# A minibinder against a GspE N-terminal domain

The binder covered a surface of helices, loops and strands on a type II secretion system protein GspE N-terminal domain-containing protein from an Omnitrophica bacterium. It was a 69-residue minibinder that approached with its first and third helices. All structures and binding outcomes here were predictions from modelled interfaces, and none was measured.

Target sequence: MVYSRREIISKKQLFGQILLKRGLITDEQLRDALEAQKKYGGVLGEILVKLGYLTERDVVVALIVQCGFPYIAVNKYDIDPKVLTLLSEEKAKQFNAIPLDKVGDVLSVVMANPLDIATIEEIEKITNCKVATFIATKTEIEEAIKRCYSKKE

Starting binder: SKEFIKNFLEQEEILLRSLGRRKGNGEKVDRFFEEMKRAYEEALESGEMSEEEIMEKFAMMVMEFLESQ

On the target, helical residues Val60, Ile64 and Val65 offered nonpolar surface, with Arg22 and Arg57 nearby. A loop through Phe69, Pro70, Tyr71 and Ile72 presented both side chains and backbone, while Leu100 and Phe134 lay on strands. Each mutant was made from the running best, initially the starting design, and compared with it.

## 1. p.Glu56Ile

With p.Glu56Ile, the binder was predicted to bind about as well as before. In helix 3, a salt bridge to target Arg22 gave way to packing against Arg22 and Val65, apparently an even trade. The substitution was not kept.

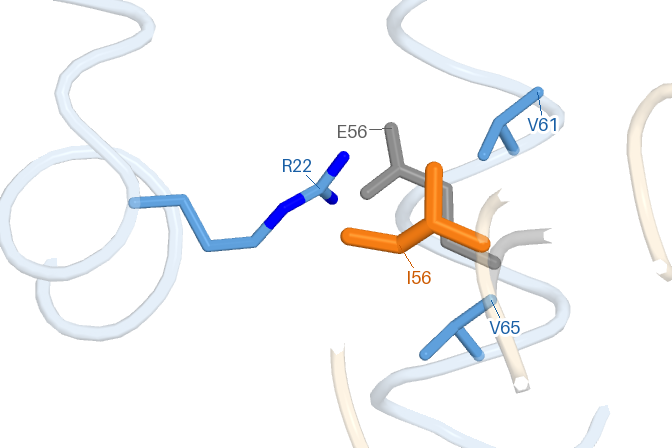
p.Glu56Ile beside target Arg22, Val61 and Val65, with the old side chain gray, the new one orange and target residues blue. Only one of the repeated predictions is pictured each time, with dashes for its possible hydrogen bonds; the text follows the consensus of the predictions, so the two can differ.

## 2. p.Phe8Met

As a result of p.Phe8Met, predicted affinity was essentially neither gained nor lost. Phe8, in helix 1, had rested on target Ile64, Phe69 and Pro70. Flexible, nonpolar methionine still reached Ile64 and Pro70, which may have sufficed. Phe8 stayed.

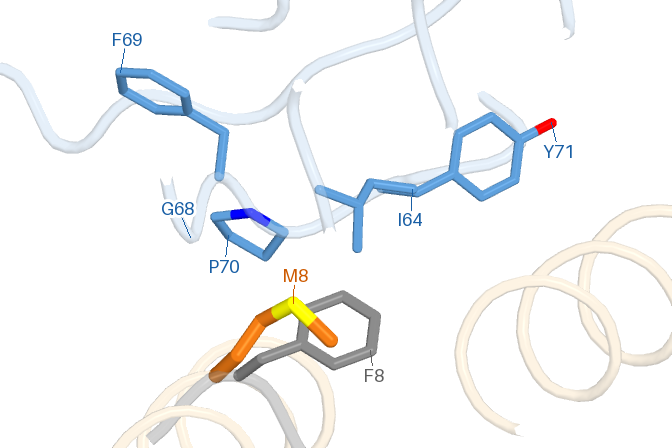
p.Phe8Met with target Ile64, Phe69 and Pro70.

## 3. p.Met63Gln and p.Leu66Phe

Once p.Met63Gln and p.Leu66Phe were in the sequence, expected affinity was far lower, and the binder could not be placed reliably. Met63 had lain against target Arg57, Val60, Ile64 and Tyr71, and Leu66 against Tyr71. Added polarity at 63 or a rigid ring at 66 could have been responsible. Both were discarded.

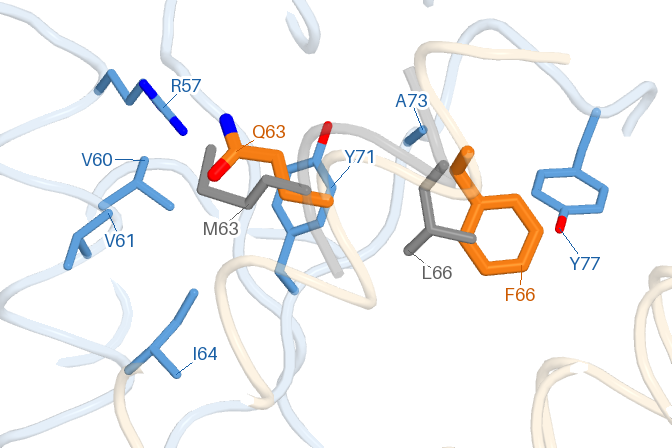
p.Met63Gln and p.Leu66Phe with target Arg57, Val60, Ile64 and Tyr71.

## 4. p.Leu15Phe and p.Leu19Ala

The pair p.Leu15Phe and p.Leu19Ala was predicted to be roughly affinity-neutral. Leu15 had touched target Leu100 and Phe134, and Leu19 had touched Tyr77 and Leu100. In a shifted pose, Phe15 only grazed Ile72 and Lys76, and Ala19 had no lasting partner. New contacts from binder Asn7 and Gln11 around target Gly68 and Pro70 perhaps compensated. Neither substitution was retained.

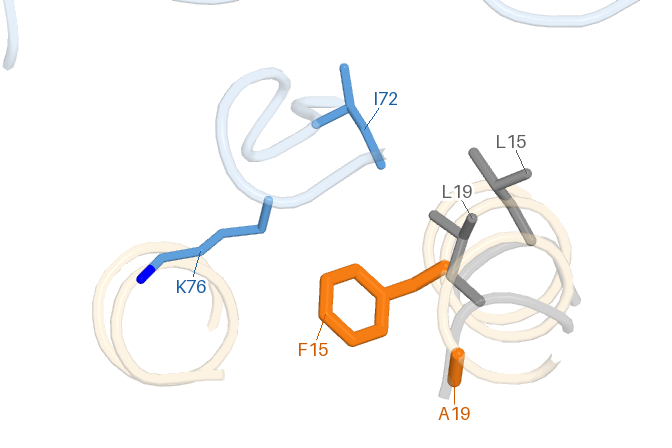
p.Leu15Phe and p.Leu19Ala near target Ile72 and Lys76, with the old binder superposed on the new pose.

## 5. p.Glu12Gln

With p.Glu12Gln, the binder was predicted to bind far better. Like glutamate, glutamine lay against target Pro70 and hydrogen-bonded to the Tyr71 backbone, though it no longer packed on Tyr71. The contacts alone did not explain the gain; a neutral amide plausibly cost less to bury against this loop than a carboxylate. This mutant became the running best.

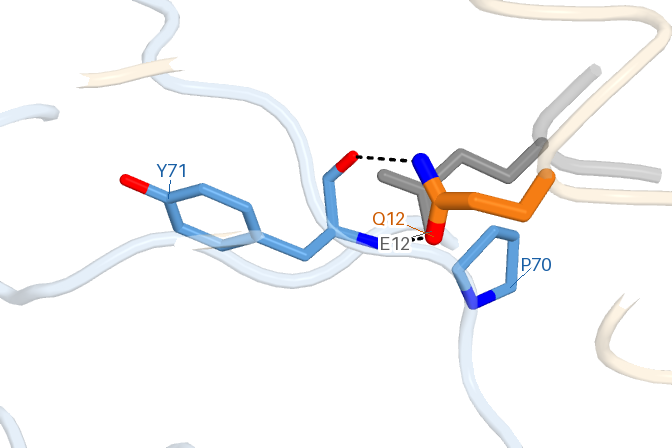
p.Glu12Gln with target Pro70 and Tyr71.

## 6. p.Phe8Met and p.Leu15Asp

As a result of p.Phe8Met and p.Leu15Asp, much predicted affinity was lost, and no dependable pose remained. Phe8 had covered target Ile64, Gly68 and Phe69, and Leu15 had met Ile72 and Phe134. Since Met8 had been tolerated earlier, the likelier cause was aspartate's charge facing nonpolar side chains. The pair was dropped.

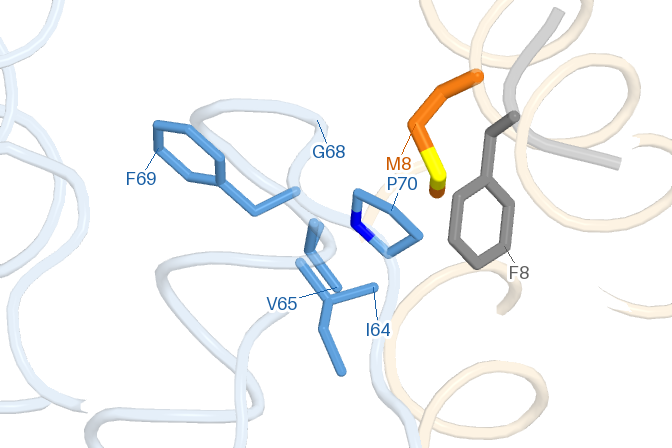
p.Phe8Met with target Ile64, Gly68 and Phe69.

## 7. p.Ala43Leu and p.Ala59Val

Once p.Ala43Leu and p.Ala59Val were present, modelled affinity was much lower. Position 43, in helix 2, had no stable target contact before or after. Val59 kept alanine's contact with target Ile64 and added Val61, so lost contacts offered no explanation. Crowding there, or strain within the binder from Leu43, was possible. Both alanines stayed.

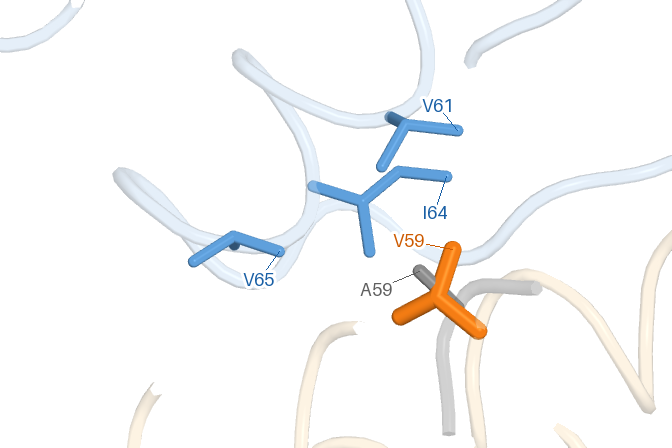
p.Ala59Val with target Val61, Ile64 and Val65.

## 8. p.Phe8Ile and p.Glu67Met

The pair p.Phe8Ile and p.Glu67Met was predicted to be strongly affinity-reducing, leaving the binder's position uncertain. Branched isoleucine may have fitted poorly where the Phe8 ring had covered target Ile64, Gly68 and Phe69. Methionine also could not reproduce Glu67's salt bridge to target Arg57. Neither was carried forward.

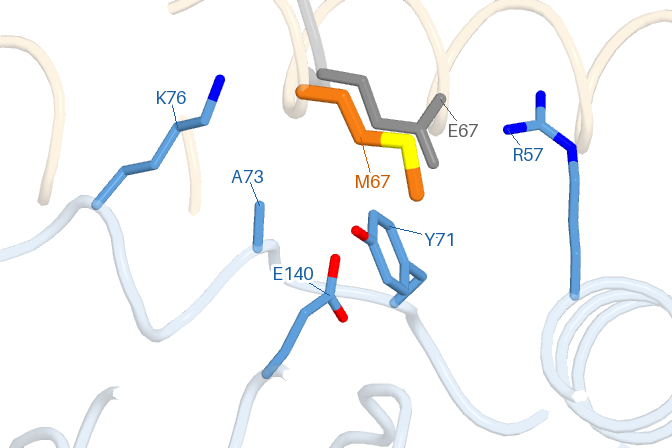
p.Glu67Met with target Arg57, Lys76 and Glu140.

## 9. p.Gln11Arg and p.Gln12Glu

With p.Gln11Arg and p.Gln12Glu, the binder was predicted to bind worse. Gln11 had only brushed target Pro70, whereas arginine lay against Val2 and Pro70 and hydrogen-bonded to the Thr133 backbone. Glu12 kept glutamine's contacts, but its restored charge probably outweighed any benefit, consistent with mutant 5. The running best stood.

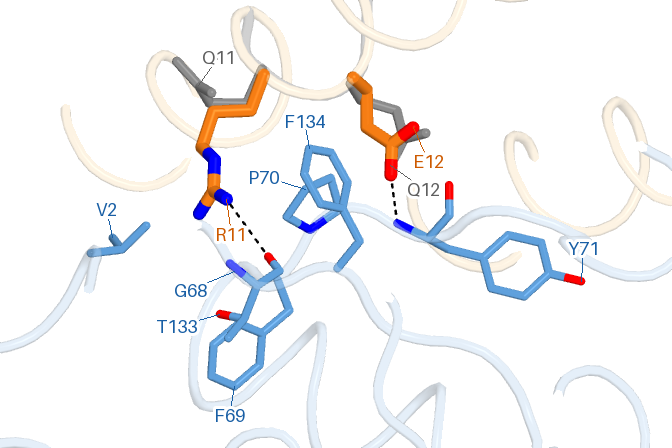
p.Gln11Arg and p.Gln12Glu with target Val2, Pro70, Tyr71 and Thr133.

## 10. p.Phe8Leu and p.Arg22His

As a result of p.Phe8Leu and p.Arg22His, predicted affinity fell sharply. Leu8 touched only target Pro70, giving up Ile64, Gly68 and Phe69. Binder His22 lost arginine's hydrogen bond to the target Asp78 backbone. Helix 1 was thus changed at two separate anchoring points, and this mutant could not distinguish their effects. It was set aside.

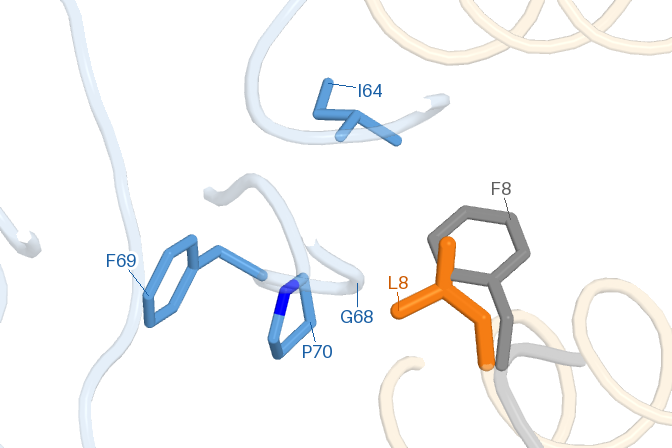
p.Phe8Leu with target Ile64, Gly68, Phe69 and Pro70.

## 11. p.Met60Asn and p.Leu66Gln

Once p.Met60Asn and p.Leu66Gln were introduced, expected affinity was higher. Met60 had skimmed target Arg57 and Val61, whereas Asn60 hydrogen-bonded to Arg57. Leu66 had simply leaned on Tyr71; Gln66 packed along target Tyr71, Ile72 and Ala73 and hydrogen-bonded to the backbone of Tyr71 and Ala73. Amides seemed to suit these polar groups, though neither substitution was tested alone. Both entered the running best.

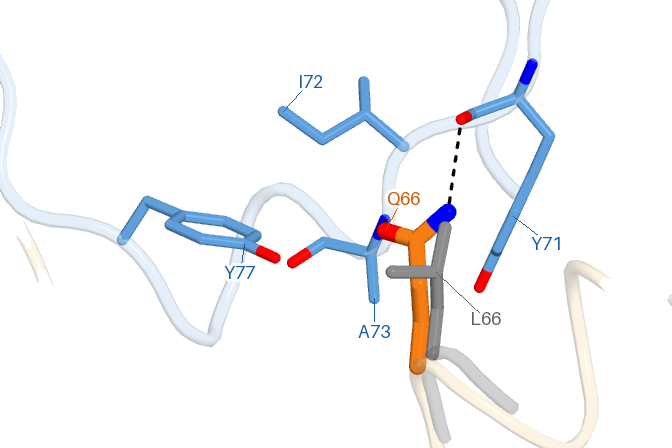
p.Leu66Gln with target Tyr71, Ile72, Ala73 and Tyr77.

## 12. p.Leu15Ala and p.Leu19Ala

The pair p.Leu15Ala and p.Leu19Ala was predicted to be affinity-enhancing. The alanines kept the leucines' target partners: Ile72 and Phe134 for position 15, Ile72 and Tyr77 for 19. Binder Ser18 and Lys23 gained hydrogen bonds to target Asp101 and the Lys76 backbone, respectively. Smaller side chains may have let helix 1 settle closer. Both were carried forward.

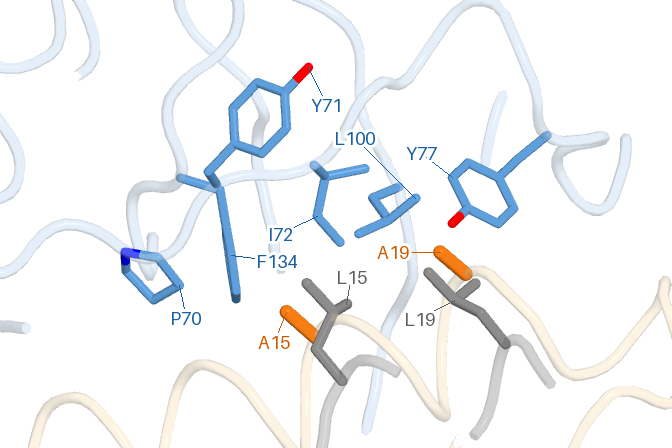
p.Leu15Ala and p.Leu19Ala with target Ile72, Tyr77 and Phe134.

## 13. p.Arg22His and p.Glu67Leu

With p.Arg22His and p.Glu67Leu, the binder was predicted to bind much as before. Binder His22 lost contact with target Asp78. Leu67 gave up the Arg57 salt bridge but kept its backbone hydrogen bond to Lys76. This tolerance suggested that position 8 had driven the losses in mutants 8 and 10, although the background differed. Neither substitution was kept.

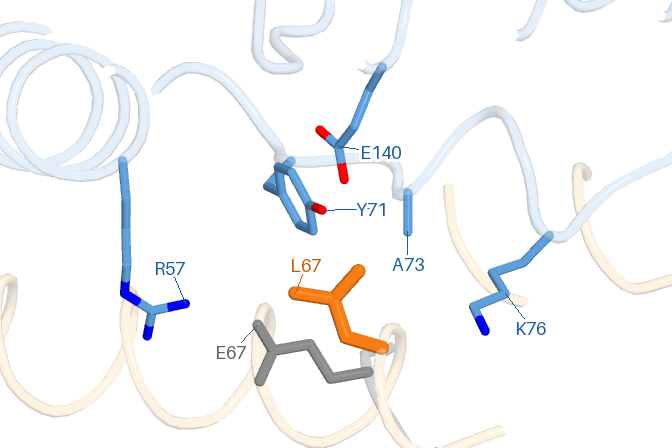
p.Glu67Leu with target Arg57, Lys76 and Glu140.

## 14. p.Gln12Glu and p.Met63Val

As a result of p.Gln12Glu and p.Met63Val, predicted affinity was lost. Glu12 still bonded to the target Tyr71 backbone but left Pro70. The shorter Val63 retained Arg57 and Tyr71 without reaching Val60. The returning charge was again a suspect, and thinner packing may have contributed. The running best was unchanged.

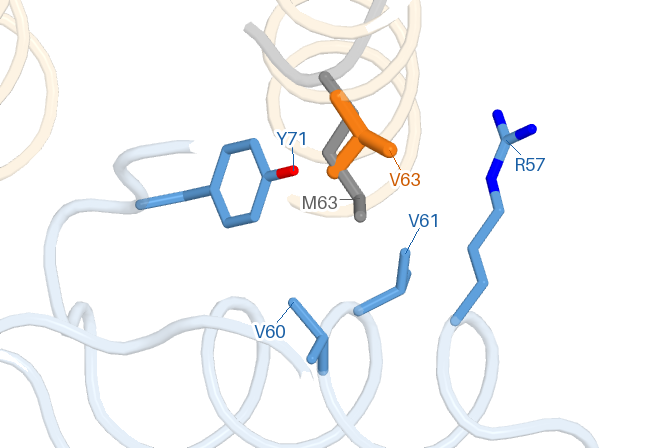
p.Met63Val with target Arg57, Val60 and Tyr71.

## 15. p.Met55Lys

Once p.Met55Lys was in the sequence, computed affinity was far lower. Methionine had spanned target Ile64 and Val65, while lysine touched only Val65. This nonpolar patch presumably offered nothing to offset the cost of stripping water from a charge. Met55 stayed.

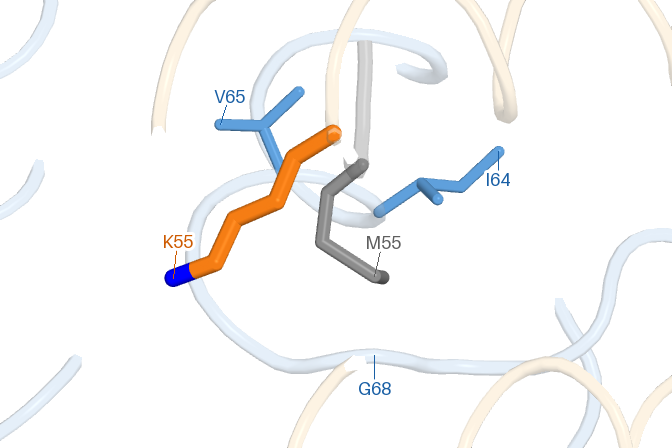
p.Met55Lys with target Ile64, Val65 and Gly68.

## 16. p.Ala59Gly and p.Val62Lys

The pair p.Ala59Gly and p.Val62Lys was predicted to be severely affinity-reducing, with no trustworthy pose. Ala59 had nestled against target Val61 and Ile64, and Val62 against Tyr71. Glycine removed a methyl group and may have loosened the helix, while lysine brought charge to a packing site. Either could have been responsible, and neither was kept.

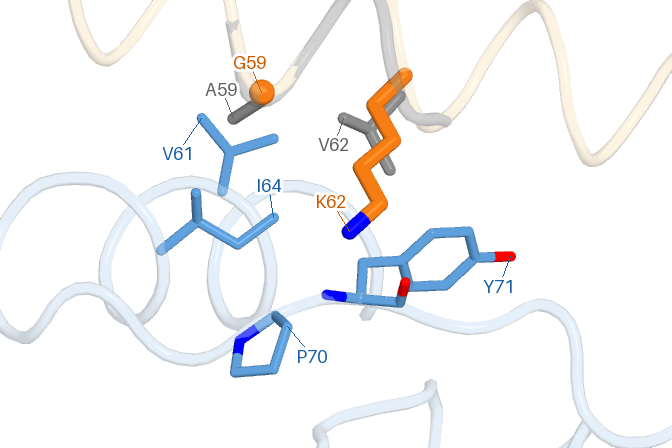
p.Ala59Gly and p.Val62Lys with target Val61, Ile64 and Tyr71.

## The final design and what the target favored

The best design overall was mutant 12, carrying p.Glu12Gln, p.Leu15Ala, p.Leu19Ala, p.Met60Asn and p.Leu66Gln. It was predicted to bind far better than the start, through a confidently modelled interface.

Final binder: SKEFIKNFLEQQEIALRSAGRRKGNGEKVDRFFEEMKRAYEEALESGEMSEEEIMEKFANMVMEFQESQ

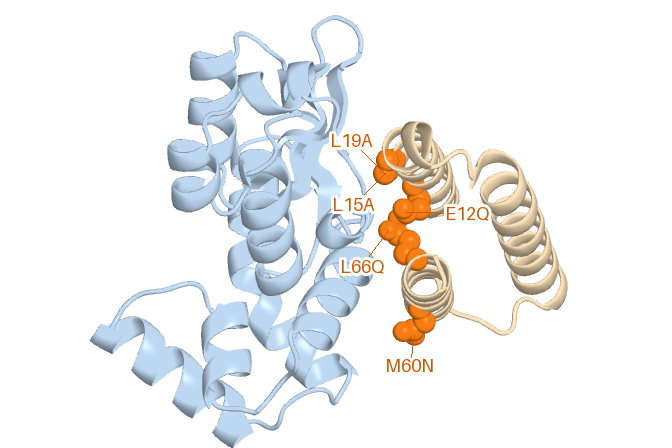
The final complex, with the target pale blue, the binder pale orange and side chains that differ from the start shown as orange spheres.

The predictions favored nonpolar cover for target Val60, Val61, Ile64, Val65 and Tyr71, supplied by binder Phe8, Met55, Ala59, Val62 and Met63. They favored neutral amides beside the target's loop backbone, most clearly Gln12, and also Gln66 when paired with Asn60 near target Arg57. Alanines at 15 and 19 together suited the surface around target Ile72. The salt bridges of binder Glu56 and Glu67 appeared replaceable.

The clearest things to avoid were glutamate at 12 and lysine at 55. On the weaker evidence of paired substitutions, the predictions also disfavored charge at 15 or 62, isoleucine or leucine at 8, and departures from Ala59 or Met63.